The target was an IS3 family transposase from Bacillaceae, possibly a single domain of the full protein. The site was a largely helical surface combining aromatic side chains with threonines and glutamates, and the binder was a 118-residue nanobody (VHH).

Target sequence: NILDRNFQSDRPLEKLVTDITYLPYGQKQLYLSSILDLYNGEVIAFTIGDKQDTAFVLDTLDQLPMLPENCVLHSDQGSVYTSYEYQKAVKTKGITMSMSRKGTPADNASIESFHSSLKSETFYLNSLESTTTTIVEQTVETYIHYYNNIRIQTKLNNQPPVTYRQLAA

Starting nanobody: EVQLQASGGGLVQPGGSLRLSCAASGILIGLAIMSWYRQAPGKQREVVATILFSGSTEYQDSVEGRFTISRDMAKNTVYLQMNSLKPEDTAVYFCNALMRRRGNGDYWGQGTQVTVSS

Modelled complex:
Amino acid sequence: NILDRNFQSDRPLEKLVTDITYLPYGQKQLYLSSILDLYNGEVIAFTIGDKQDTAFVLDTLDQLPMLPENCVLHSDQGSVYTSYEYQKAVKTKGITMSMSRKGTPADNASIESFHSSLKSETFYLNSLESTTTTIVEQTVETYIHYYNNIRIQTKLNNQPPVTYRQLAA
Amino acid sequence: EVQLQASGGGLVQPGGSLRLSCAASGILIGLAIMSWYRQAPGKQREVVATILFSGSTEYQDSVEGRFTISRDMAKNTVYLQMNSLKPEDTAVYFCNALMRRRGNGDYWGQGTQVTVSS
């Protein structure tokens, strides 16, 4: 664990975390792949899809902007993240990969908190029997915009993630 | 055409109360994340309160416990009840609708002035 439980970040794009969560609706589910910047908790990349294969997480990885040297990307030990193709793509981007130990949820607390907030604040979807894939996608996209740009967080001096980053620049 | 009509501002003494209203047309407020923002002179616009799709509410720390955001789905209107007002709350208040759709679906109302002074 290269982060060695040090998930504090003093600069944008220094330490990133990634994970997949499922989005159940009716008898179906989608997956959300996200990358968060530990500097301010900002969601800087995401993909919604019906499969959680290597292409799915590569799609998310490809959304990252120009990264500083020594950027660390943290994940669990999921098979998509341990795959040769993913590790190769991460290395090609100059990213140092860090992985949590098996069964250690605390190592991913920030992204798990984001996933929990998303589900609890948009849980209205479970009350709609006729919810479609398109509606779920639109809801998640709209929530991520709200989370980054509108949702204030006490730990960010009562500012949304994007505002917090912009004021530090 | 989406229109958000904010009203209810005015001059009030410290410790007083005001209720702001944001009447929406061209959208259903239940399909939007609705927020109140404020902008004090010389300062950047900041979010004050938000009500989400689920009805969950979020507040800026400085107003929590004093301000309450609510909505009336039948009137398609969002409210901001402001109690225990302080001079620091003096600002132009705006309502915002973030629509559930792909891309940037933000809509803004005209501001309503709130002035808290003795």

Residues were numbered sequentially along each chain, without an antibody numbering scheme. Every structure and binding outcome described here was computed, and none was measured.

In the starting model, the nanobody's CDR1, CDR2 and CDR3 converged on target Thr142 and Tyr146, while framework Val47 lay against target Ile150. Each mutant was built from, and compared with, the best design so far, termed the incumbent.

With p.Phe53Asn installed in CDR2, the binder was predicted to be superior to the starting design. Phe53 had packed against target Thr139 and Thr142, whereas Asn53 only grazed Glu121, Thr122 and Thr139. In CDR3, Arg100 gained packing against target Glu141, and the backbones of Arg102 and Gly103 formed hydrogen bonds to it. Removing the ring may have let CDR3 settle more favorably. This mutant became the incumbent.

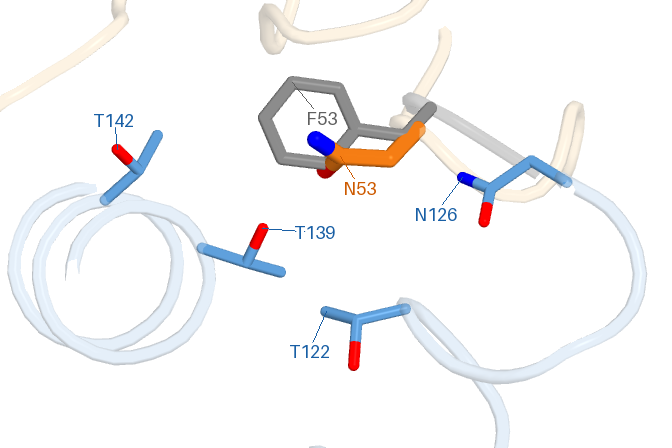
Close-up of p.Phe53Asn with target Thr122, Asn126, Thr139 and Thr142, showing the old side chain in gray, the new one in orange and target residues in blue. The close-ups each come from a single predicted structure, whose polar contacts are dashed; the text follows the consensus of the predictions, so the two can differ.

The binder with p.Met99Ser in CDR3 was modelled as a much weaker hit than the incumbent. Met99 had lightly touched target Gln138 and Thr142. Serine formed a hydrogen bond to Gln138, but the bond from binder Gly103 to target Glu141 disappeared. A small polar group apparently could not replace the larger nonpolar side chain.

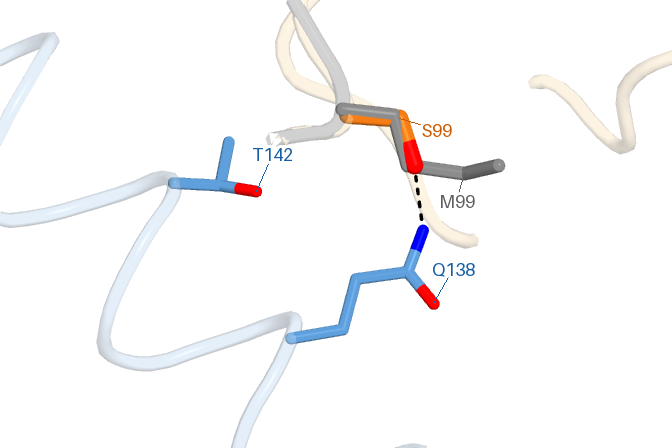
Close-up of p.Met99Ser with target Gln138 and Thr142.

On the prediction, p.Arg101Glu in CDR3 would make binding weaker. Arg101 had brushed target Thr134, Gln138 and Glu141, and glutamate retained only slight contact with the latter pair. The Gly103 backbone bond was again lost, possibly because the new negative charge was repelled by Glu141.

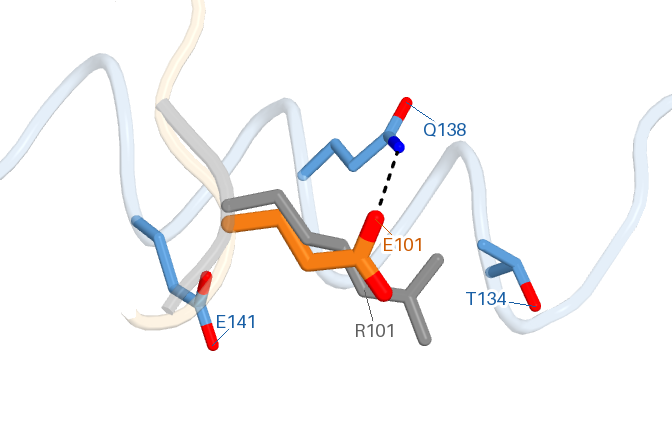
Close-up of p.Arg101Glu with target Thr134, Gln138 and Glu141.

The CDR1 mutation p.Gly30Ser left predicted binding essentially as it was. Neither glycine nor serine made persistent contact with the target, and the loss of packing between binder Val47 and target Ile152 carried no evident cost. The mutation was not retained.

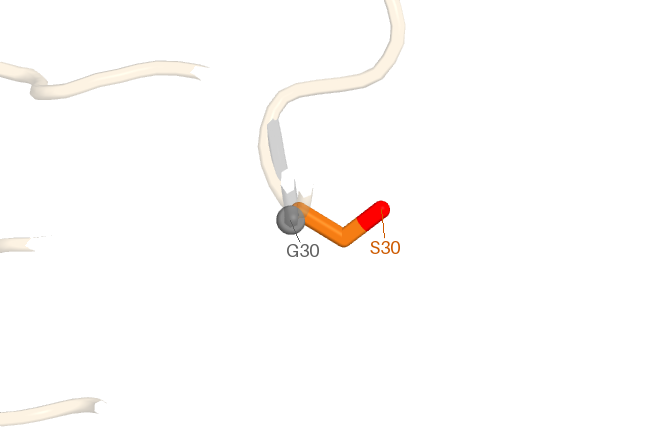
Close-up of p.Gly30Ser, with no target residue near enough to be drawn.

With p.Leu98Phe installed in CDR3, the binder was expected to prove far inferior. Leu98 had packed against target His145, Tyr146 and Ile150, and the mutant could not be placed reliably on the target. Although still hydrophobic, the rigid ring may have been the wrong shape for this space.

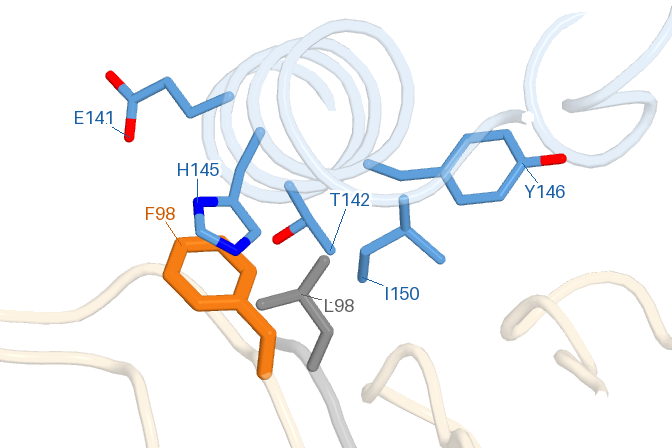
Close-up of p.Leu98Phe with target Glu141, Thr142, His145, Tyr146 and Ile150.

The binder combining p.Ser54Tyr in CDR2 with p.Arg102Lys in CDR3 was a weaker predicted hit. Tyr54 kept serine's packing against target Glu121 and Thr122 and reached Tyr124, but lost the hydrogen bond to the Glu121 backbone. Lys102 preserved the backbone bond to target Glu141, and binder Arg100 gained packing on Thr142. Loss of the serine bond was a plausible cause, although neither mutation was tested alone.

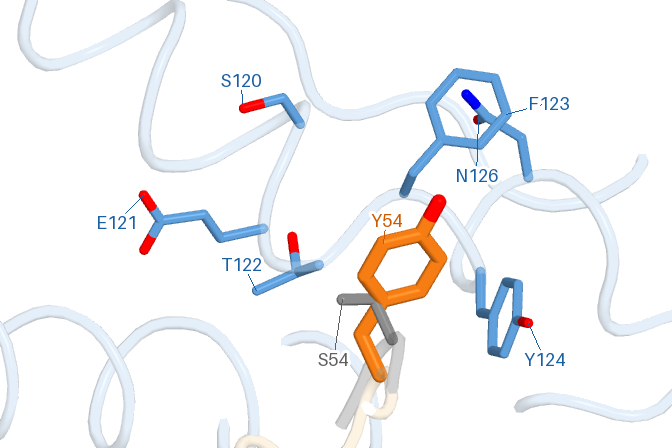
Close-up of p.Ser54Tyr with target Ser120, Glu121, Thr122, Phe123, Tyr124 and Asn126.

According to the model, p.Ile33Val in CDR1 would weaken binding. Isoleucine had packed against target Thr142, Tyr143 and Tyr146. Valine, one carbon smaller, no longer reached Tyr143 and presumably filled this surface less completely.

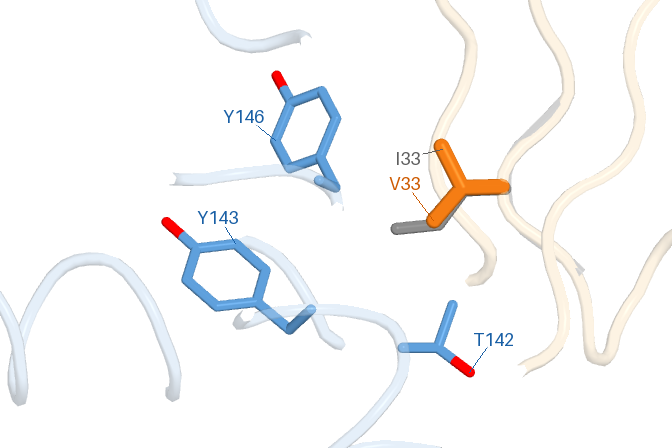
Close-up of p.Ile33Val with target Thr142, Tyr143 and Tyr146.

What p.Arg100Leu in CDR3 did to predicted binding was strengthen it greatly. Arg100 had packed against target Glu141 and His145, with a hydrogen bond to His145 and a backbone bond to Thr142. Leucine gave up the His145 bond, kept the rest and added packing on Thr142. The patch thus seemed to suit compact nonpolar bulk, which can cover the carbon-rich parts of polar side chains without the cost of stripping water from a charge. This mutant became the incumbent, carrying p.Phe53Asn with it.

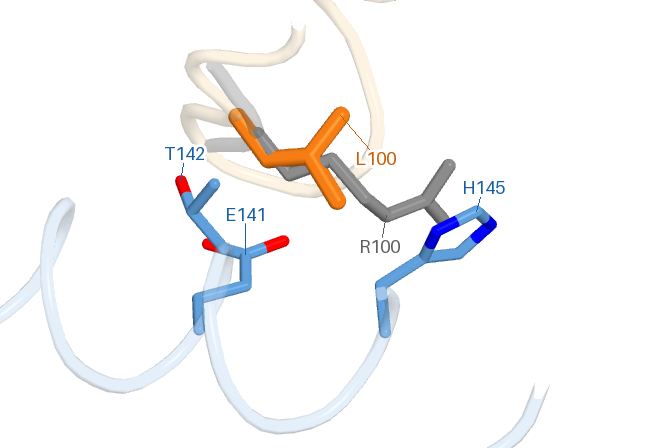
Close-up of p.Arg100Leu with target Glu141, Thr142 and His145.

With p.Gly103Asp installed in CDR3, the binder was computed to be far inferior. The glycine backbone had hydrogen-bonded to target Glu141, and no dependable binding arrangement emerged for the mutant. Aspartate may have repelled Glu141 or restricted a loop conformation available to glycine.

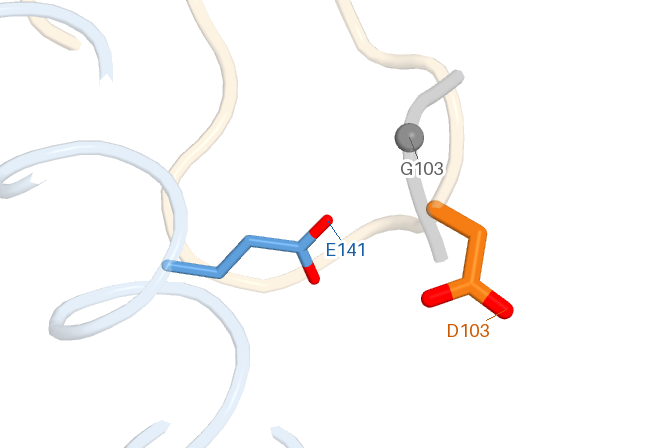
Close-up of p.Gly103Asp near target Glu141, with the mutant laid onto the earlier design's pose.

The binder with p.Gly55Ser in CDR2 and p.Leu98Arg in CDR3 was modelled as a much weaker hit. Its position on the target was uncertain. Gly55 had made no steady contact, whereas Leu98 had packed against target Thr142, His145 and Tyr146. Burying a charge there was the likelier problem, but an effect of Ser55 on loop shape could not be excluded.

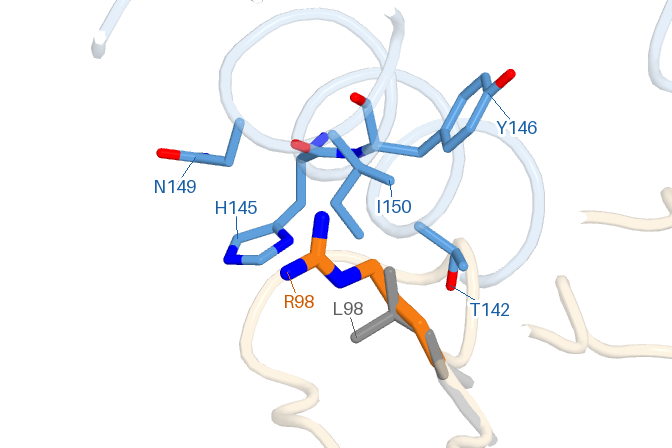
Close-up of p.Leu98Arg with target Thr142, His145, Tyr146, Asn149 and Ile150, the mutant being laid onto the earlier design's pose.

On the prediction, p.Leu100Gln would make binding much weaker. Glutamine kept leucine's contacts with target Glu141, Thr142 and His145 and restored a hydrogen bond to His145. However, binder Ile33 lost target Tyr143, Asn53 lost Thr122, and Ser54 lost its backbone-to-backbone bond with Glu121. The polar side chain apparently altered how the other loops were seated, and the added bond did not compensate.

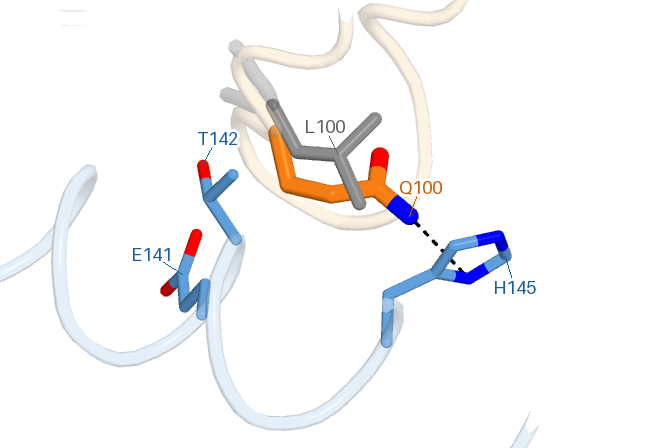
Close-up of p.Leu100Gln with target Glu141, Thr142 and His145.

Together, p.Ser56Tyr in CDR2 and p.Leu100His greatly weakened predicted binding. Ser56 had scarcely touched target Ser120 and Glu121, while tyrosine packed against Glu121 and Leu125. His100 kept leucine's contacts, binder Glu58 gained a hydrogen bond to target Tyr146, and Met99 packed on Gln138. Nevertheless, the same Ile33, Asn53 and Ser54 contacts were lost as with glutamine. This parallel implicated polarity at position 100 without clearing Tyr56.

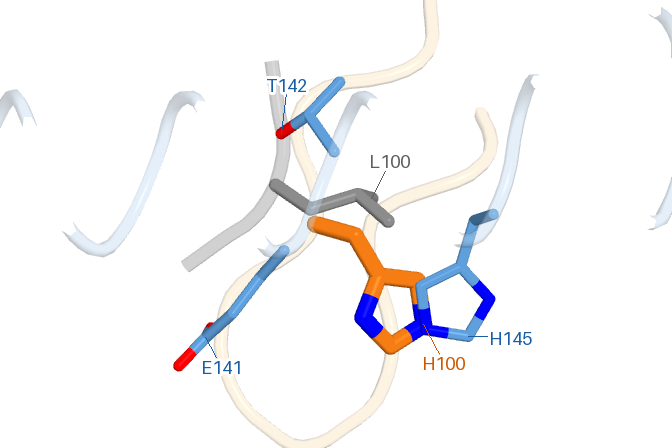
Close-up of p.Leu100His with target Glu141, Thr142 and His145.

With p.Ile33Tyr and p.Leu98Ile installed, the binder was expected to prove far inferior. Both original residues had packed against target Thr142 and Tyr146, and the mutant yielded no trustworthy complex. The bulk of tyrosine, the shifted branch point of isoleucine, or both may have spoiled the fit.

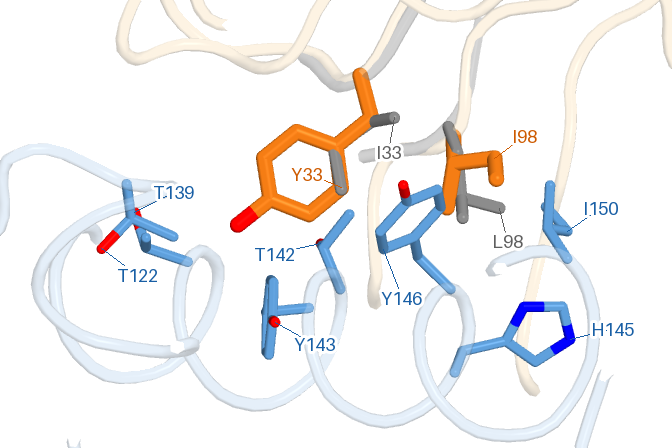
Close-up of p.Ile33Tyr and p.Leu98Ile with target Thr122, Thr139, Thr142, Tyr143, His145, Tyr146 and Ile150, the mutant being laid onto the earlier design's pose.

The binder with p.Leu52Val in CDR2 and p.Leu100Asp was a much weaker predicted hit. Val52 retained target Glu121 and Tyr146 but lost Tyr143. Asp100 lost leucine's packing and backbone bond, merely skimming target Gln138 and Thr142. Binder Arg101 no longer packed on Gln138, and the Arg102 and Gly103 bonds to Glu141 vanished. Repulsion between aspartate and Glu141 could explain this withdrawal of CDR3, though the shorter Val52 may also have contributed.

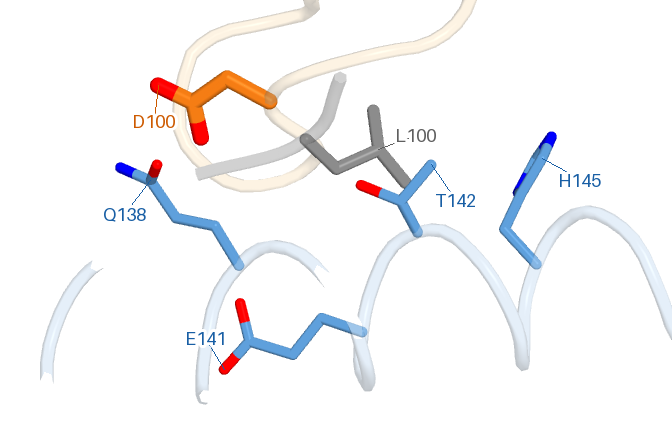
Close-up of p.Leu100Asp with target Gln138, Glu141, Thr142 and His145.

According to the model, p.Leu100Gly would make binding much weaker. No reliable placement was obtained. Glycine removed the side chain that had covered target Glu141, Thr142 and His145, and probably made the loop more flexible.

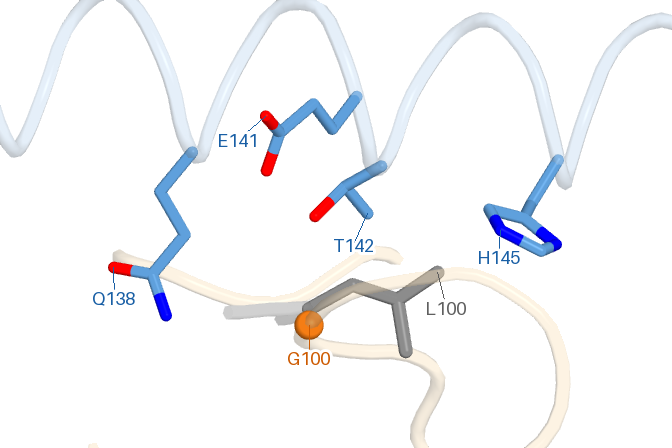
Close-up of p.Leu100Gly with target Gln138, Glu141, Thr142 and His145.

The CDR2 pair p.Ser54Thr and p.Glu58Tyr sharply weakened predicted binding. The nanobody shifted on the target, with Thr54 packing on Thr139 in place of serine's hydrogen bonds to Glu121 and packing along Glu121 to Phe123. Tyr58 removed a negative charge near target Glu121, bonded to that residue's backbone and packed against it and Tyr146. Binder Ile33 and Leu52 both lost target Tyr143 and found other partners. The new contacts apparently did not replace the original CDR2 anchoring, but the responsible mutation was not isolated.

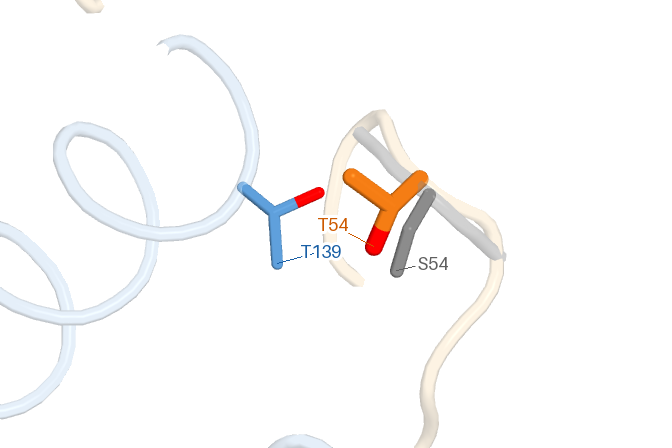
Close-up of p.Ser54Thr with target Thr139, the old binder being laid onto the new pose.

With p.Leu100Pro installed, the binder was computed to be far inferior. The model gave no credible bound arrangement. Proline is nonpolar, but it lacks leucine's reach and constrains the backbone, which may have disrupted both the packing and the hydrogen bond at target Thr142.

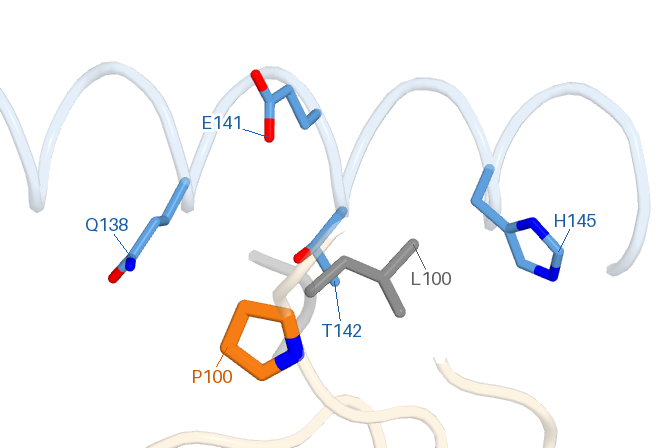
Close-up of p.Leu100Pro with target Gln138, Glu141, Thr142 and His145.

The binder with p.Glu58Pro and p.Met99Trp was modelled as a stronger hit than the incumbent. Pro58 removed the negative charge near target Glu121 and lightly touched Tyr146. Where methionine had made only glancing contact, Trp99 packed against target Ile135, Gln138 and Thr139. Binder Leu100 gained a backbone bond to Gln138, although Ile33 lost Tyr143. Broader packing and relief of repulsion were both plausible contributors and could not be separated. Both mutations were kept.

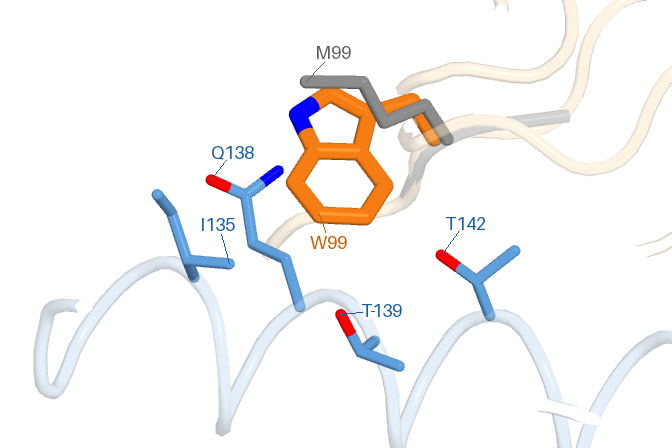
Close-up of p.Met99Trp with target Ile135, Gln138, Thr139 and Thr142.

This mutant was the best design overall, combining p.Phe53Asn, p.Glu58Pro, p.Met99Trp and p.Arg100Leu. Its interface was modelled with confidence, and its predicted binding far exceeded that of the starting nanobody.

Final nanobody: EVQLQASGGGLVQPGGSLRLSCAASGILIGLAIMSWYRQAPGKQREVVATILNSGSTPYQDSVEGRFTISRDMAKNTVYLQMNSLKPEDTAVYFCNALWLRRGNGDYWGQGTQVTVSS

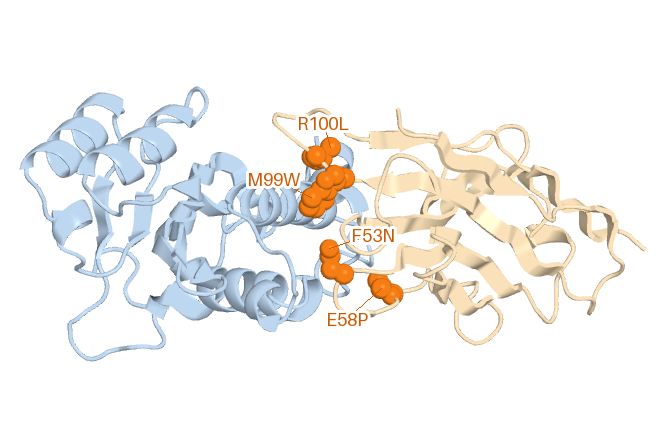
The whole final complex, with the target in pale blue, the binder in pale orange and side chains differing from the start as orange spheres.

Overall, the predictions favored closely fitted aliphatic side chains over target Glu141, Thr142, His145 and Tyr146: isoleucine at binder position 33 and leucine at 98 and 100, supported by Thr50, Leu52 and framework Val47. The adjacent surface of target Ile135, Gln138 and Thr139 appeared to suit a large nonpolar residue at 99. Hydrogen bonds from the CDR3 backbone to target Gln138, Glu141 and Thr142 accompanied this packing, with glycine preferred to aspartate at 103. In CDR2, the best design had asparagine in place of an aromatic ring at 53, a small serine bonding to the target Glu121 backbone at 54, and an uncharged proline at 58, the last supported only jointly with Trp99.

The predictions disfavored acidic CDR3 residues near target Glu141, changes of size or shape at binder positions 33 and 98, and polar residues, glycine or proline at 100. They also argued against trading nonpolar bulk at 99 or 100 for a side-chain hydrogen bond.